# Nanobody replacements against a Mesorhizobium DUF982 domain-containing protein

Target sequence: MNDRMFDNPVFVSEWKSLVQEIACLEDALEFLYEWPKNRRGPIYQTALRACQRAFDSGYPLSAARDAFAGFAKSANILEAVGTPPPWMLAPANHGGVAT

Starting nanobody binder, numbered sequentially along the chain: EVQLVESGGGLVQPGGSLRLSCAASGFRFQLYLMYWVRQAPGKGLEWVATIDTEGDEKYYVDSVKGRFTISRDNAKKSLYLQMNSLRAEDTAVYYCARGPASDIEYPDNLSLIQYRGQGTLVTVSS

A model of the two together, with the target as the first chain:
């Protein structure tokens, strides 16, 4: 019901980590809830609210995706547009950062 | 398929304690507000407690404040209700329930509940 696919996935990675594909609102929300609490500034909060509202209501999916990408850019984890080579991707990864 | 399975109910004397558990499956548990609600024999559904997605904010109906504690373990996909100092009026079927992903504005709003389990019976009697 609430598993909404982005038209264009957001690819993220931390230093030396494999690239992670954020393909839907659930992936984005899961990633945001795993983000360290002491790094949840205003840009993070905007992305969280946009993704929650798109998930629960009719807030535009593209706006939520763009807000998440803005957060990823501000956190220096946004990867370049386009699909990364397979060796850069985490295996079987639509569930967010490994827990 | 969304599943919520409650356990831990039983017969207990007034003043006693019980710990209810709820095992969740079929959805990404950590993304949702979670609720405990109850239904006493012959009565309507009553809100008992709500917990936010990370377990930081917890809300209770006035009649259980100081006696009941809601908690969650997102790694185990489990919701809990610790019930202390139980009273006869706590006798009810207790349900674990899933709410929305949004921030917790109206923690006692039962219309926001999307799914609930089959319930577990708590009987407080001497």
């Amino acid at each position: 019901m609430n598993d909404r696919m982005f038209d264009n996935p957001v690819f993220v990675s931390e230093w030396k980590s494999l690239v992670q594909e954020i393909a839907c609102l659930e992936d984005a929300l899961e990633f945001l809830y795993e983000w360290p609490k002491n790094r949840r500034g205003p840009i993070y909060q905007t992305a969280l609210r946009a993704c929650q509202r798109a998930f629960d209501s009719g807030y535009p999916l593209s706006a939520a995706r763009d807000a998440f990408a803005g957060f990823a850019k501000s956190a220096n984890i946004l990867e370049a547009v386009g699909t990364p080579p397979p060796w850069m991707l985490a295996p079987a990864n639509h569930g967010g950062v490994a827990t | 398929e969304v599943q919520l399975v409650e356990s831990g109910g039983g017969l207990v004397q007034p003043g006693g304690s019980l710990r209810l558990s709820c095992a969740a499956s079929g959805f990404r548990f950590q993304l949702y507000l979670m609720y405990w609600v109850r239904q006493a024999p012959g009565k309507g559904l009553e809100w008992v407690a709500t917990i936010d997605t990370e377990g930081d904010e917890k809300y209770y109906v006035d009649s259980v404040k100081g006696r009941f504690t809601i908690s969650r373990d997102n790694a185990k996909k489990s919701l809990y209700l610790q019930m202390n100092s139980l009273r006869a009026e706590d006798t009810a079927v207790y349900y674990c329930a899933r709410g929305p992903a949004s921030d917790i504005e109206y923690p006692d709003n039962l219309s926001l509940i999307q799914y609930r389990g089959q319930g577990t019976l708590v009987t407080v009697s001497s």

Every structure here, like every gain, loss or lack of change in binding, is computed rather than measured.

## Pro100Lys

What is the expected binding outcome of Pro100Lys relative to the starting design?

Result: Binding is likely improved, and this variant becomes the baseline, the design on which further replacements are made. In the binder's CDR3 loop, Pro100 only grazes target Asp56, while lysine brushes both that residue and target Phe55. A positive charge near the aspartate may help, but no salt bridge appears, and such faint contacts leave the cause uncertain.

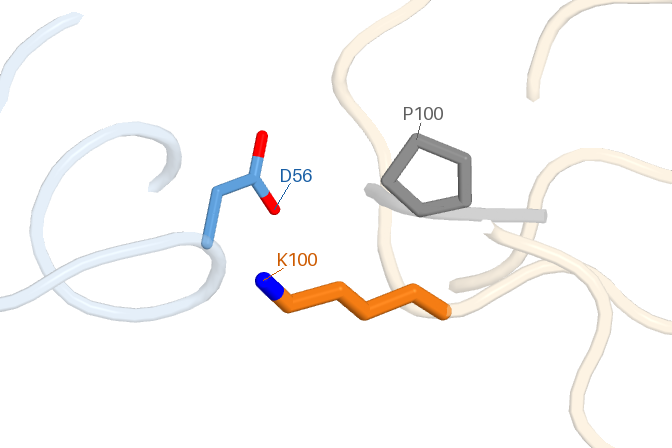
Pro100Lys beside target Asp56, with the old side chain in gray, the new one in orange and the target residue in blue. The close-ups each come from a single predicted structure, whose polar contacts are dashed; the description keeps to bonds found in a majority of the models.

## Gln30Arg and Lys58Thr

How would Gln30Arg with Lys58Thr change the interaction with the target?

Result: The pair is predicted to strengthen it, and both replacements join the baseline. In CDR1, Gln30 lies at the edge of contact with target Glu30, Tyr33 and Glu34. Arginine rests against target Glu30 and forms a salt bridge with target Glu34, and binder Arg28 also gains packing against that Glu30.

Binder position 58, in CDR2, has no lasting target contact with either side chain. A long cation reaching an acidic patch is the likelier explanation, though this variant does not separate the two replacements.

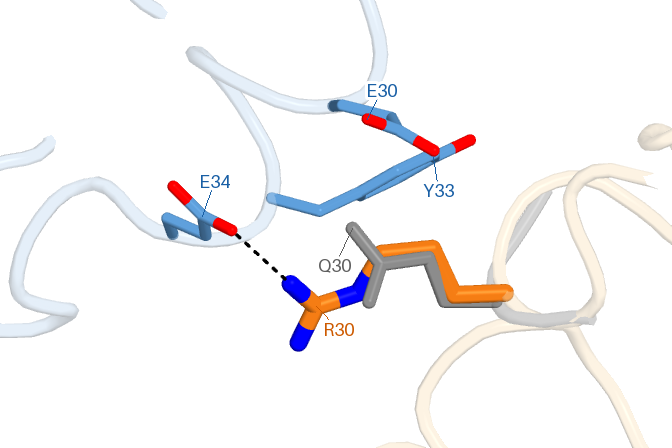
Gln30Arg with target Glu30, Tyr33 and Glu34.

## Ser102Thr

Does Ser102Thr strengthen binding to the target?

Result: No, predicted binding gets weaker, so Ser102 stays. Both residues at this CDR3 position lie against target Phe55 and hydrogen-bond to target Asp56 through backbone and side chain. The visible difference is elsewhere, as binder Leu31 loses its packing against target Phe55. Threonine's extra methyl group may disturb how the two loops share that ring.

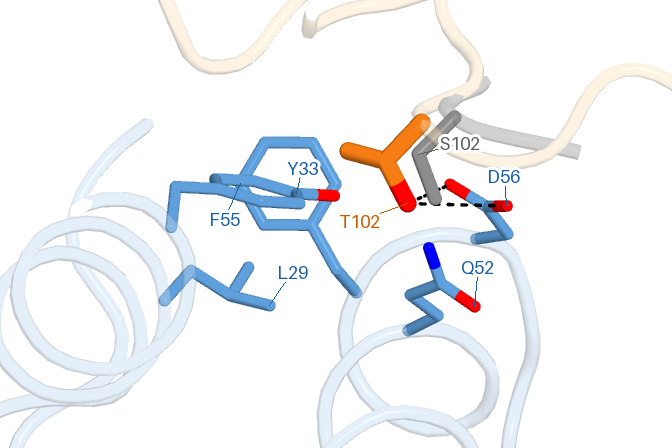
Ser102Thr with target Leu29, Tyr33, Gln52, Phe55 and Asp56.

## Lys100Gly and Asp103Ile

Would you expect Lys100Gly with Asp103Ile to help the binder engage the target?

Result: Yes, the pair is predicted to help, and both CDR3 replacements are carried forward. Binder Asp103 makes a backbone hydrogen bond to target Asp56, but it also brings two negative charges close together. Isoleucine makes no persistent contact, removing both the bond and the repulsion. Binder position 100 trades a glancing contact with target Phe55 for one with target Asp56, and binder Arg28 loses a salt bridge to target Asp3.

Relief of repulsion may outweigh the lost bonds, or glycine may let the loop settle more easily. Neither replacement can be credited alone.

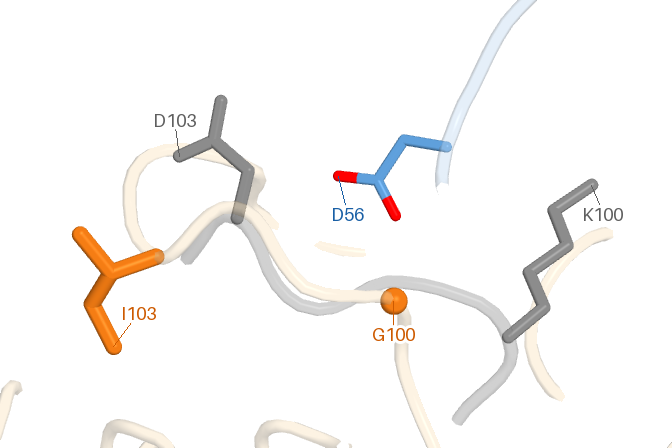
Lys100Gly and Asp103Ile with target Asp56.

## Leu31Ile

Should Leu31Ile be considered a gain-of-binding variant?

Result: No, it is predicted to lose binding strength, and the baseline keeps Leu31. Either side chain at this CDR1 position sits against target Glu26, Leu29, Glu30 and Tyr33, so the contacts do not explain the loss. Isoleucine branches closer to the backbone and may fit this helical surface less comfortably.

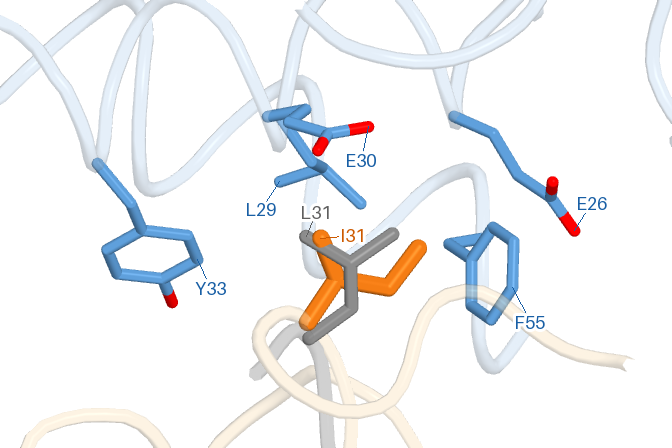
Leu31Ile with target Glu26, Leu29, Glu30, Tyr33 and Phe55.

## Arg30Gln and Leu31Asn

How is Arg30Gln with Leu31Asn expected to compare with the baseline?

Result: Binding is likely much impaired, and neither replacement is kept. In the baseline, binder Arg30 pairs with target Glu34, while binder Leu31 covers the helix from target Glu26 to Tyr33. The variant cannot be placed reliably on the target, so its contacts are unknown. Removing a charge while making a hydrophobic contact polar plausibly undermines the hold of CDR1.

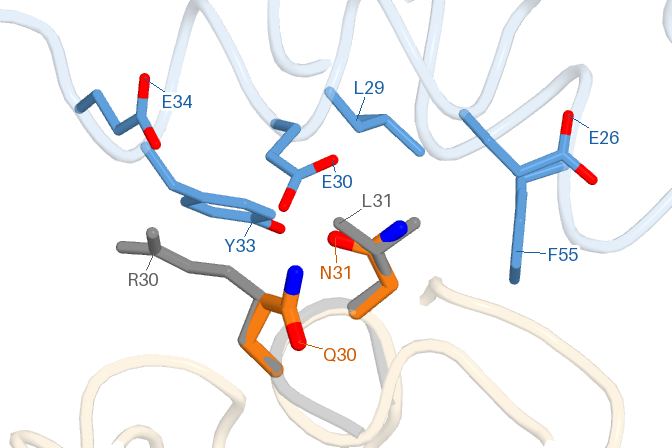
Arg30Gln and Leu31Asn laid onto the baseline pose, with target Glu26, Leu29, Glu30, Tyr33, Glu34 and Phe55.

## Asp56Phe and Ala101Leu

How would the binder replacements Asp56Phe and Ala101Leu change the interaction?

Result: They are predicted to weaken it greatly, so the baseline stands. The binder's own Asp56, in CDR2, forms a salt bridge with target Lys37. In CDR3, Ala101 nestles against target Gln52 and Phe55, and its backbone bonds to target Asp56.

No trustworthy bound arrangement emerges for the variant. Phenylalanine cannot supply the salt bridge, and leucine may be too large for alanine's place, so either or both could be responsible.

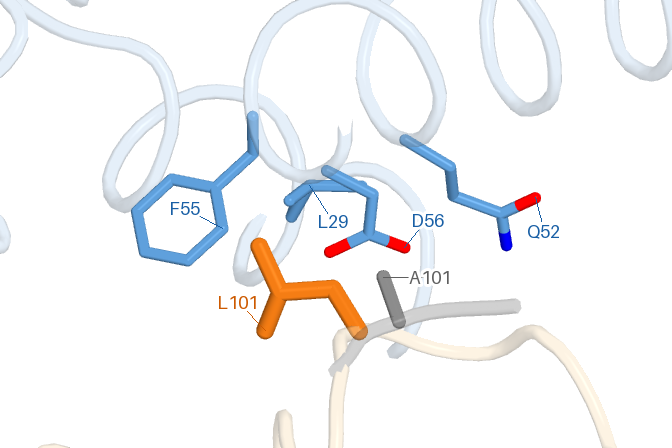
Ala101Leu with target Leu29, Gln52, Phe55 and Asp56.

## Arg30Lys and Ala101Glu

Does Arg30Lys with Ala101Glu strengthen binding?

Result: No, computed binding is far weaker, and the pair is dropped. The variant's placement is too uncertain to show what becomes of the salt bridge from binder Arg30 or the packing of binder Ala101. Lysine keeps the positive charge with a shorter reach, whereas glutamate would add bulk and negative charge near target Asp56. Chemistry makes glutamate the stronger suspect, but the effects are not separated.

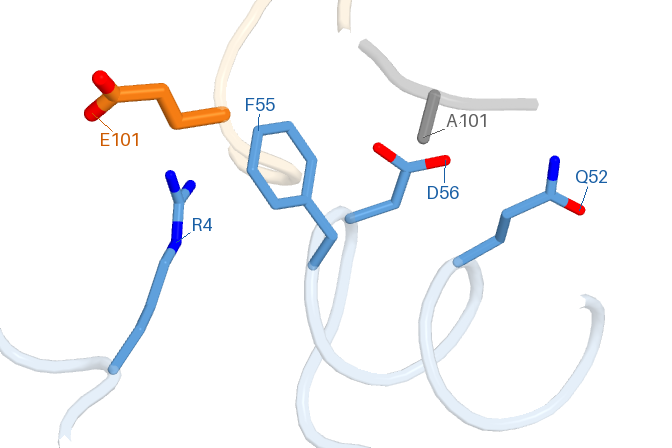
Ala101Glu laid onto the baseline pose, with target Arg4, Gln52, Phe55 and Asp56.

## Thr53Glu and Glu54Asp

Would you expect Thr53Glu with Glu54Asp to help the binder engage?

Result: No, the pair is expected to hinder engagement severely, and the baseline is unchanged. In CDR2, Thr53 and Glu54 both lean on target Tyr33. The threonine also hydrogen-bonds to it, and the glutamate forms a salt bridge with target Arg40.

In the variant, binder Glu53 keeps the packing but not the hydrogen bond. The shorter Asp54 leaves both former partners and pairs with target Lys37. That new salt bridge apparently cannot make up for the original arrangement.

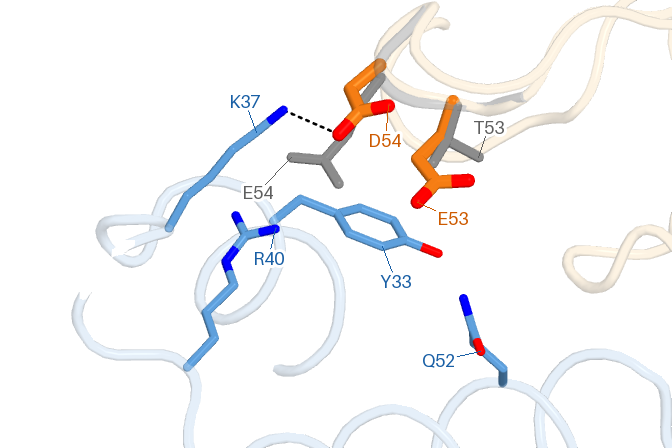
Thr53Glu and Glu54Asp with target Tyr33, Lys37, Arg40 and Gln52, the old binder laid onto the new pose.

## Leu33Thr

Should Leu33Thr be considered a gain-of-binding variant?

Result: Yes, it gains predicted binding, and Thr33 enters the baseline. Neither leucine nor threonine at this CDR1 position stays in contact with the target, so the contacts offer no explanation. The smaller, more polar residue might act indirectly, through the shape of the neighbouring binder loops.

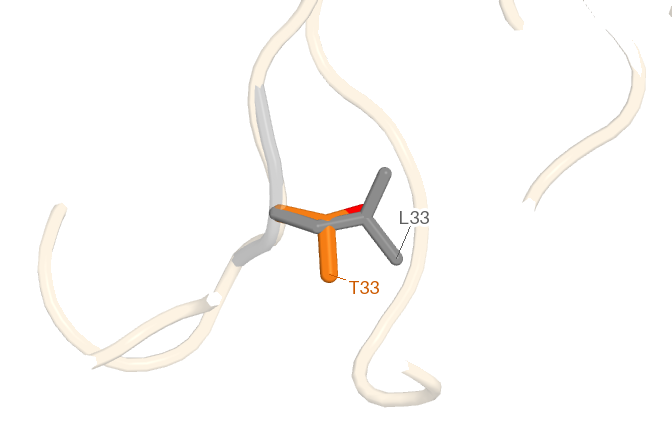
Leu33Thr, with the old binder laid onto the new pose and no target residue near enough to draw.

## Ala101Ser

What binding outcome is expected for Ala101Ser relative to the baseline?

Result: Binding is likely impaired, so Ala101 remains. Serine preserves the packing against target Phe55 and the backbone bond to target Asp56, but gives up packing against target Gln52. It gains a hydrogen bond to target Tyr33, while binder Thr53 loses its own bond to that residue. The added hydroxyl seems to displace an existing interaction while making a snug site more polar.

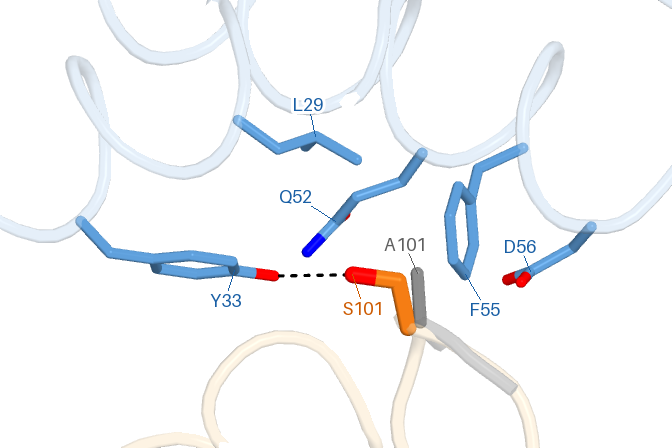
Ala101Ser with target Leu29, Tyr33, Gln52, Phe55 and Asp56.

## Glu54Thr

How would Glu54Thr change the interaction with the target?

Result: It would weaken the modelled interaction sharply, and it is not adopted. Binder Glu54 lies along target Tyr33 and pairs with target Arg40, whereas threonine holds no stable contact. The hydrogen bond from binder Thr53 to target Tyr33 also disappears. Threonine probably lacks both the reach and the charge that secure this part of CDR2.

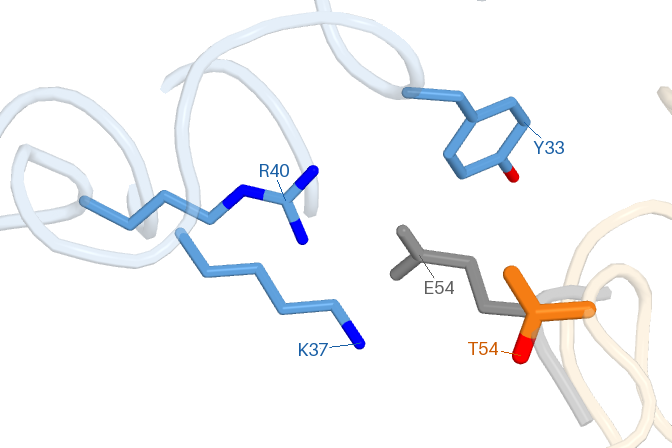
Glu54Thr with target Tyr33, Lys37 and Arg40.

## Ala101His

Does Ala101His strengthen binding to the target?

Result: No, predicted binding becomes much weaker, and alanine is retained. Histidine keeps alanine's contacts and adds packing against target Leu29 and a backbone hydrogen bond to target Gln52. Binder Tyr32 also gains a hydrogen bond to target Glu26.

These additions do not account for the loss. Fitting a bulky polar ring here may cost more in strain or lost hydration than the new contacts repay.

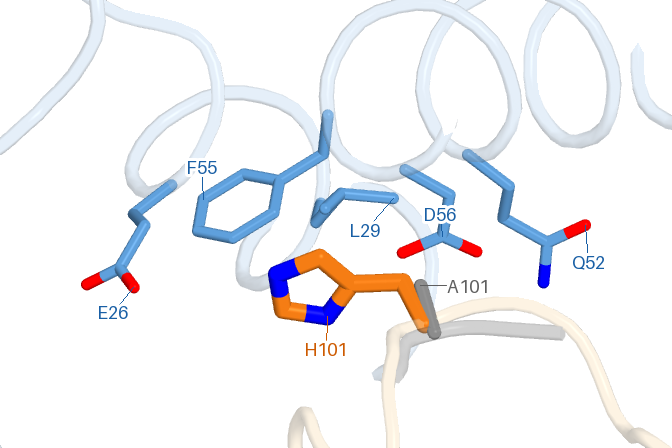
Ala101His with target Glu26, Leu29, Gln52, Phe55 and Asp56.

## Arg30Asn

Would you expect Arg30Asn to help the binder engage the target?

Result: No, it is expected to hinder engagement, so Arg30 stays. Arginine's packing against target Glu30 and its salt bridge with target Glu34 give way to marginal contacts with target Glu30 and Tyr33. Because this replacement is made alone, it supports the inference that length and positive charge are useful at binder position 30.

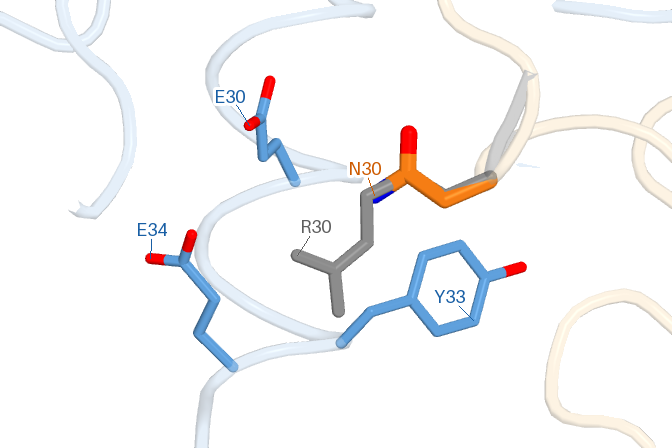
Arg30Asn with target Glu30, Tyr33 and Glu34.

## Thr53Val and Glu105Arg

Should Thr53Val with Glu105Arg be considered a gain-of-binding variant?

Result: No, the predicted effect is about neutral, and the baseline stays as it is. Valine resembles threonine in shape and still rests on target Tyr33, though without the hydrogen bond. Binder position 105, in CDR3, has no sustained target contact before or after. The hydroxyl at binder position 53 therefore looks dispensable, unless the second replacement masks its loss.

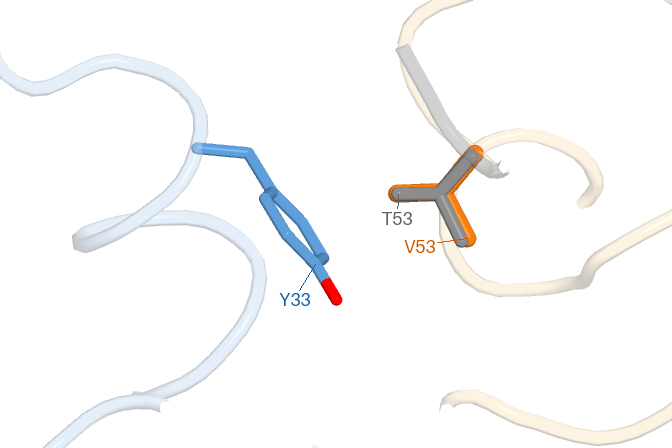
Thr53Val with target Tyr33.

## Glu54Arg

How is Glu54Arg expected to compare with the baseline?

Result: Binding is likely far poorer, and Glu54 is kept. Arginine still lies against target Tyr33 and adds a hydrogen bond to its backbone. However, the salt bridge with target Arg40 is gone, as is the bond from binder Thr53 to target Tyr33. A positive side chain is probably ill suited to a site near target Lys37 and Arg40.

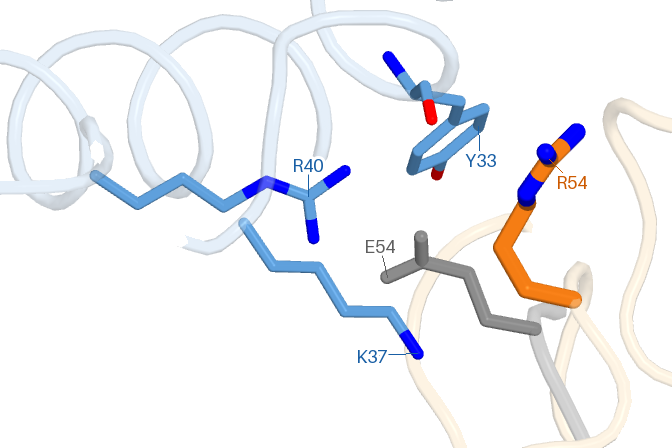
Glu54Arg with target Tyr33, Lys37 and Arg40.

## Arg28Tyr

How would Arg28Tyr change the interaction with the target?

Result: It is predicted to make little difference, and it is not carried forward. In CDR1, Arg28 touches target Glu26, Glu30 and His94 and forms salt bridges with target Asp27 and Glu30. Tyrosine retains only the Glu26 contact, and binder Leu31 stops packing against target Glu30.

The contacts alone would suggest a loss. These salt bridges may contribute little overall, as often happens when water competes for charged groups.

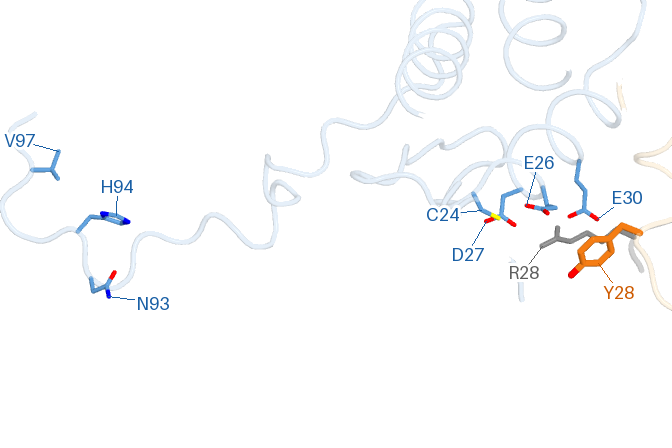
Arg28Tyr with target residues including Glu26, Asp27, Glu30 and His94.

## Glu54Phe

Does Glu54Phe strengthen binding to the target?

Result: No, computed binding falls steeply, and the baseline holds. Phenylalanine maintains packing against target Tyr33 but cannot pair with target Arg40, and binder Thr53 again loses its hydrogen bond. Together with the other replacements at binder position 54, this suggests that packing is insufficient without a negative charge that reaches the target arginine.

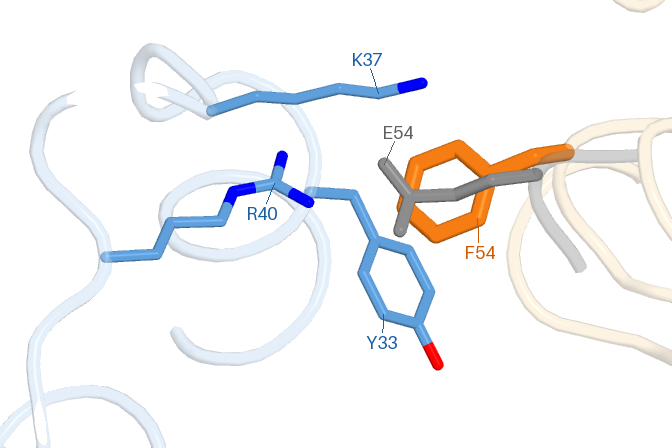
Glu54Phe with target Tyr33, Lys37 and Arg40.

## Gly100Arg and Ile103Asp

Would you expect Gly100Arg with Ile103Asp to help the binder engage?

Result: No, the pair is predicted to hinder engagement greatly, and neither replacement is kept. Where binder Gly100 just skims target Asp56, arginine presses against it and hydrogen-bonds to its backbone. Binder Ala101, however, loses its packing against target Phe55. Binder position 103 makes no consistent contact in either form.

Arginine may shift CDR3, and the restored aspartate may be unfavorable near an acidic target residue, but their shares of the loss are unknown.

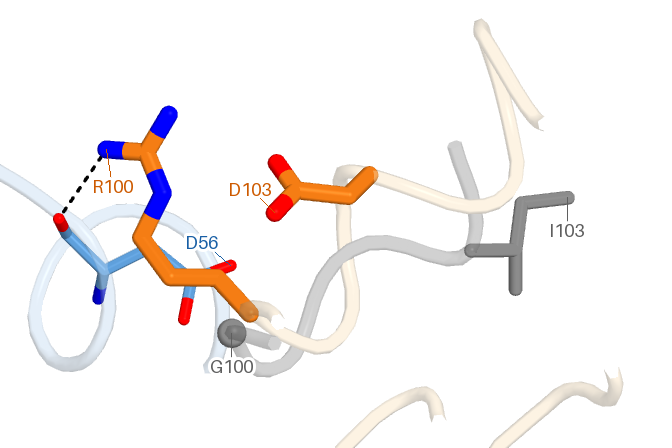
Gly100Arg and Ile103Asp with target Asp56.

## The final design and what this target wants

The best design is the baseline reached with Leu33Thr. It differs from the start by Gln30Arg, Leu33Thr, Lys58Thr, Pro100Gly and Asp103Ile. Its predicted binding is far better than that of the starting design, and its interface is modelled with moderate confidence.

Final sequence: EVQLVESGGGLVQPGGSLRLSCAASGFRFRLYTMYWVRQAPGKGLEWVATIDTEGDETYYVDSVKGRFTISRDNAKKSLYLQMNSLRAEDTAVYYCARGGASIIEYPDNLSLIQYRGQGTLVTVSS

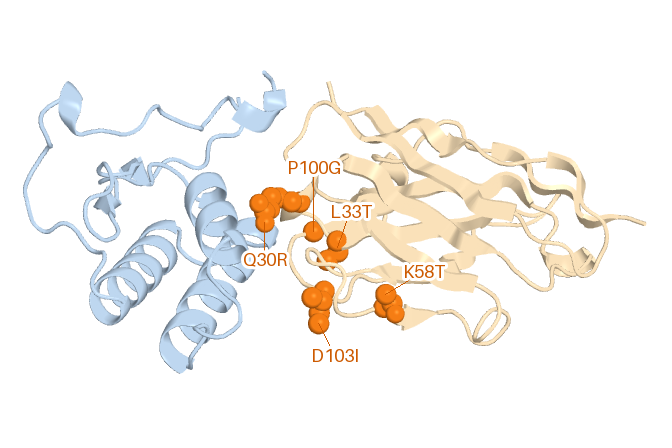
The whole final complex, with the target in pale blue, the binder in pale orange and the side chains that differ from the start as orange spheres.

The predictions favor a binder that packs against the target's helices around Tyr33 and Phe55 and matches the surrounding charges. In CDR1, that means a long, positive Arg30 reaching target Glu34, and leucine rather than isoleucine at position 31. Binder Tyr32 rests on target Phe55 but is untested, while position 28 accepts tyrosine about as well as arginine.

In CDR2, the clearest preference is for Glu54, with the length to lie along target Tyr33 and the charge to meet target Arg40. Binder position 53 appears suited to a compact branched residue such as threonine or valine. Binder Asp56 complements target Lys37, although its contribution is not isolated.

In CDR3, the predictions favor a small, nonpolar Ala101 against target Gln52 and Phe55, with Ser102 bonding to target Asp56. Binder Gly100 and Ile103 are favored as a pair, as is Thr33 on its own in CDR1, despite little or no direct contact.

They disfavor bulk or polarity at binder position 101, extra branching at 102, a shorter neutral residue at 30, the loss of glutamate at 54 and, less certainly, negative charge near target Asp56. Added contacts alone do not ensure better predicted binding, which seems to depend more on side chains of suitable size and charge.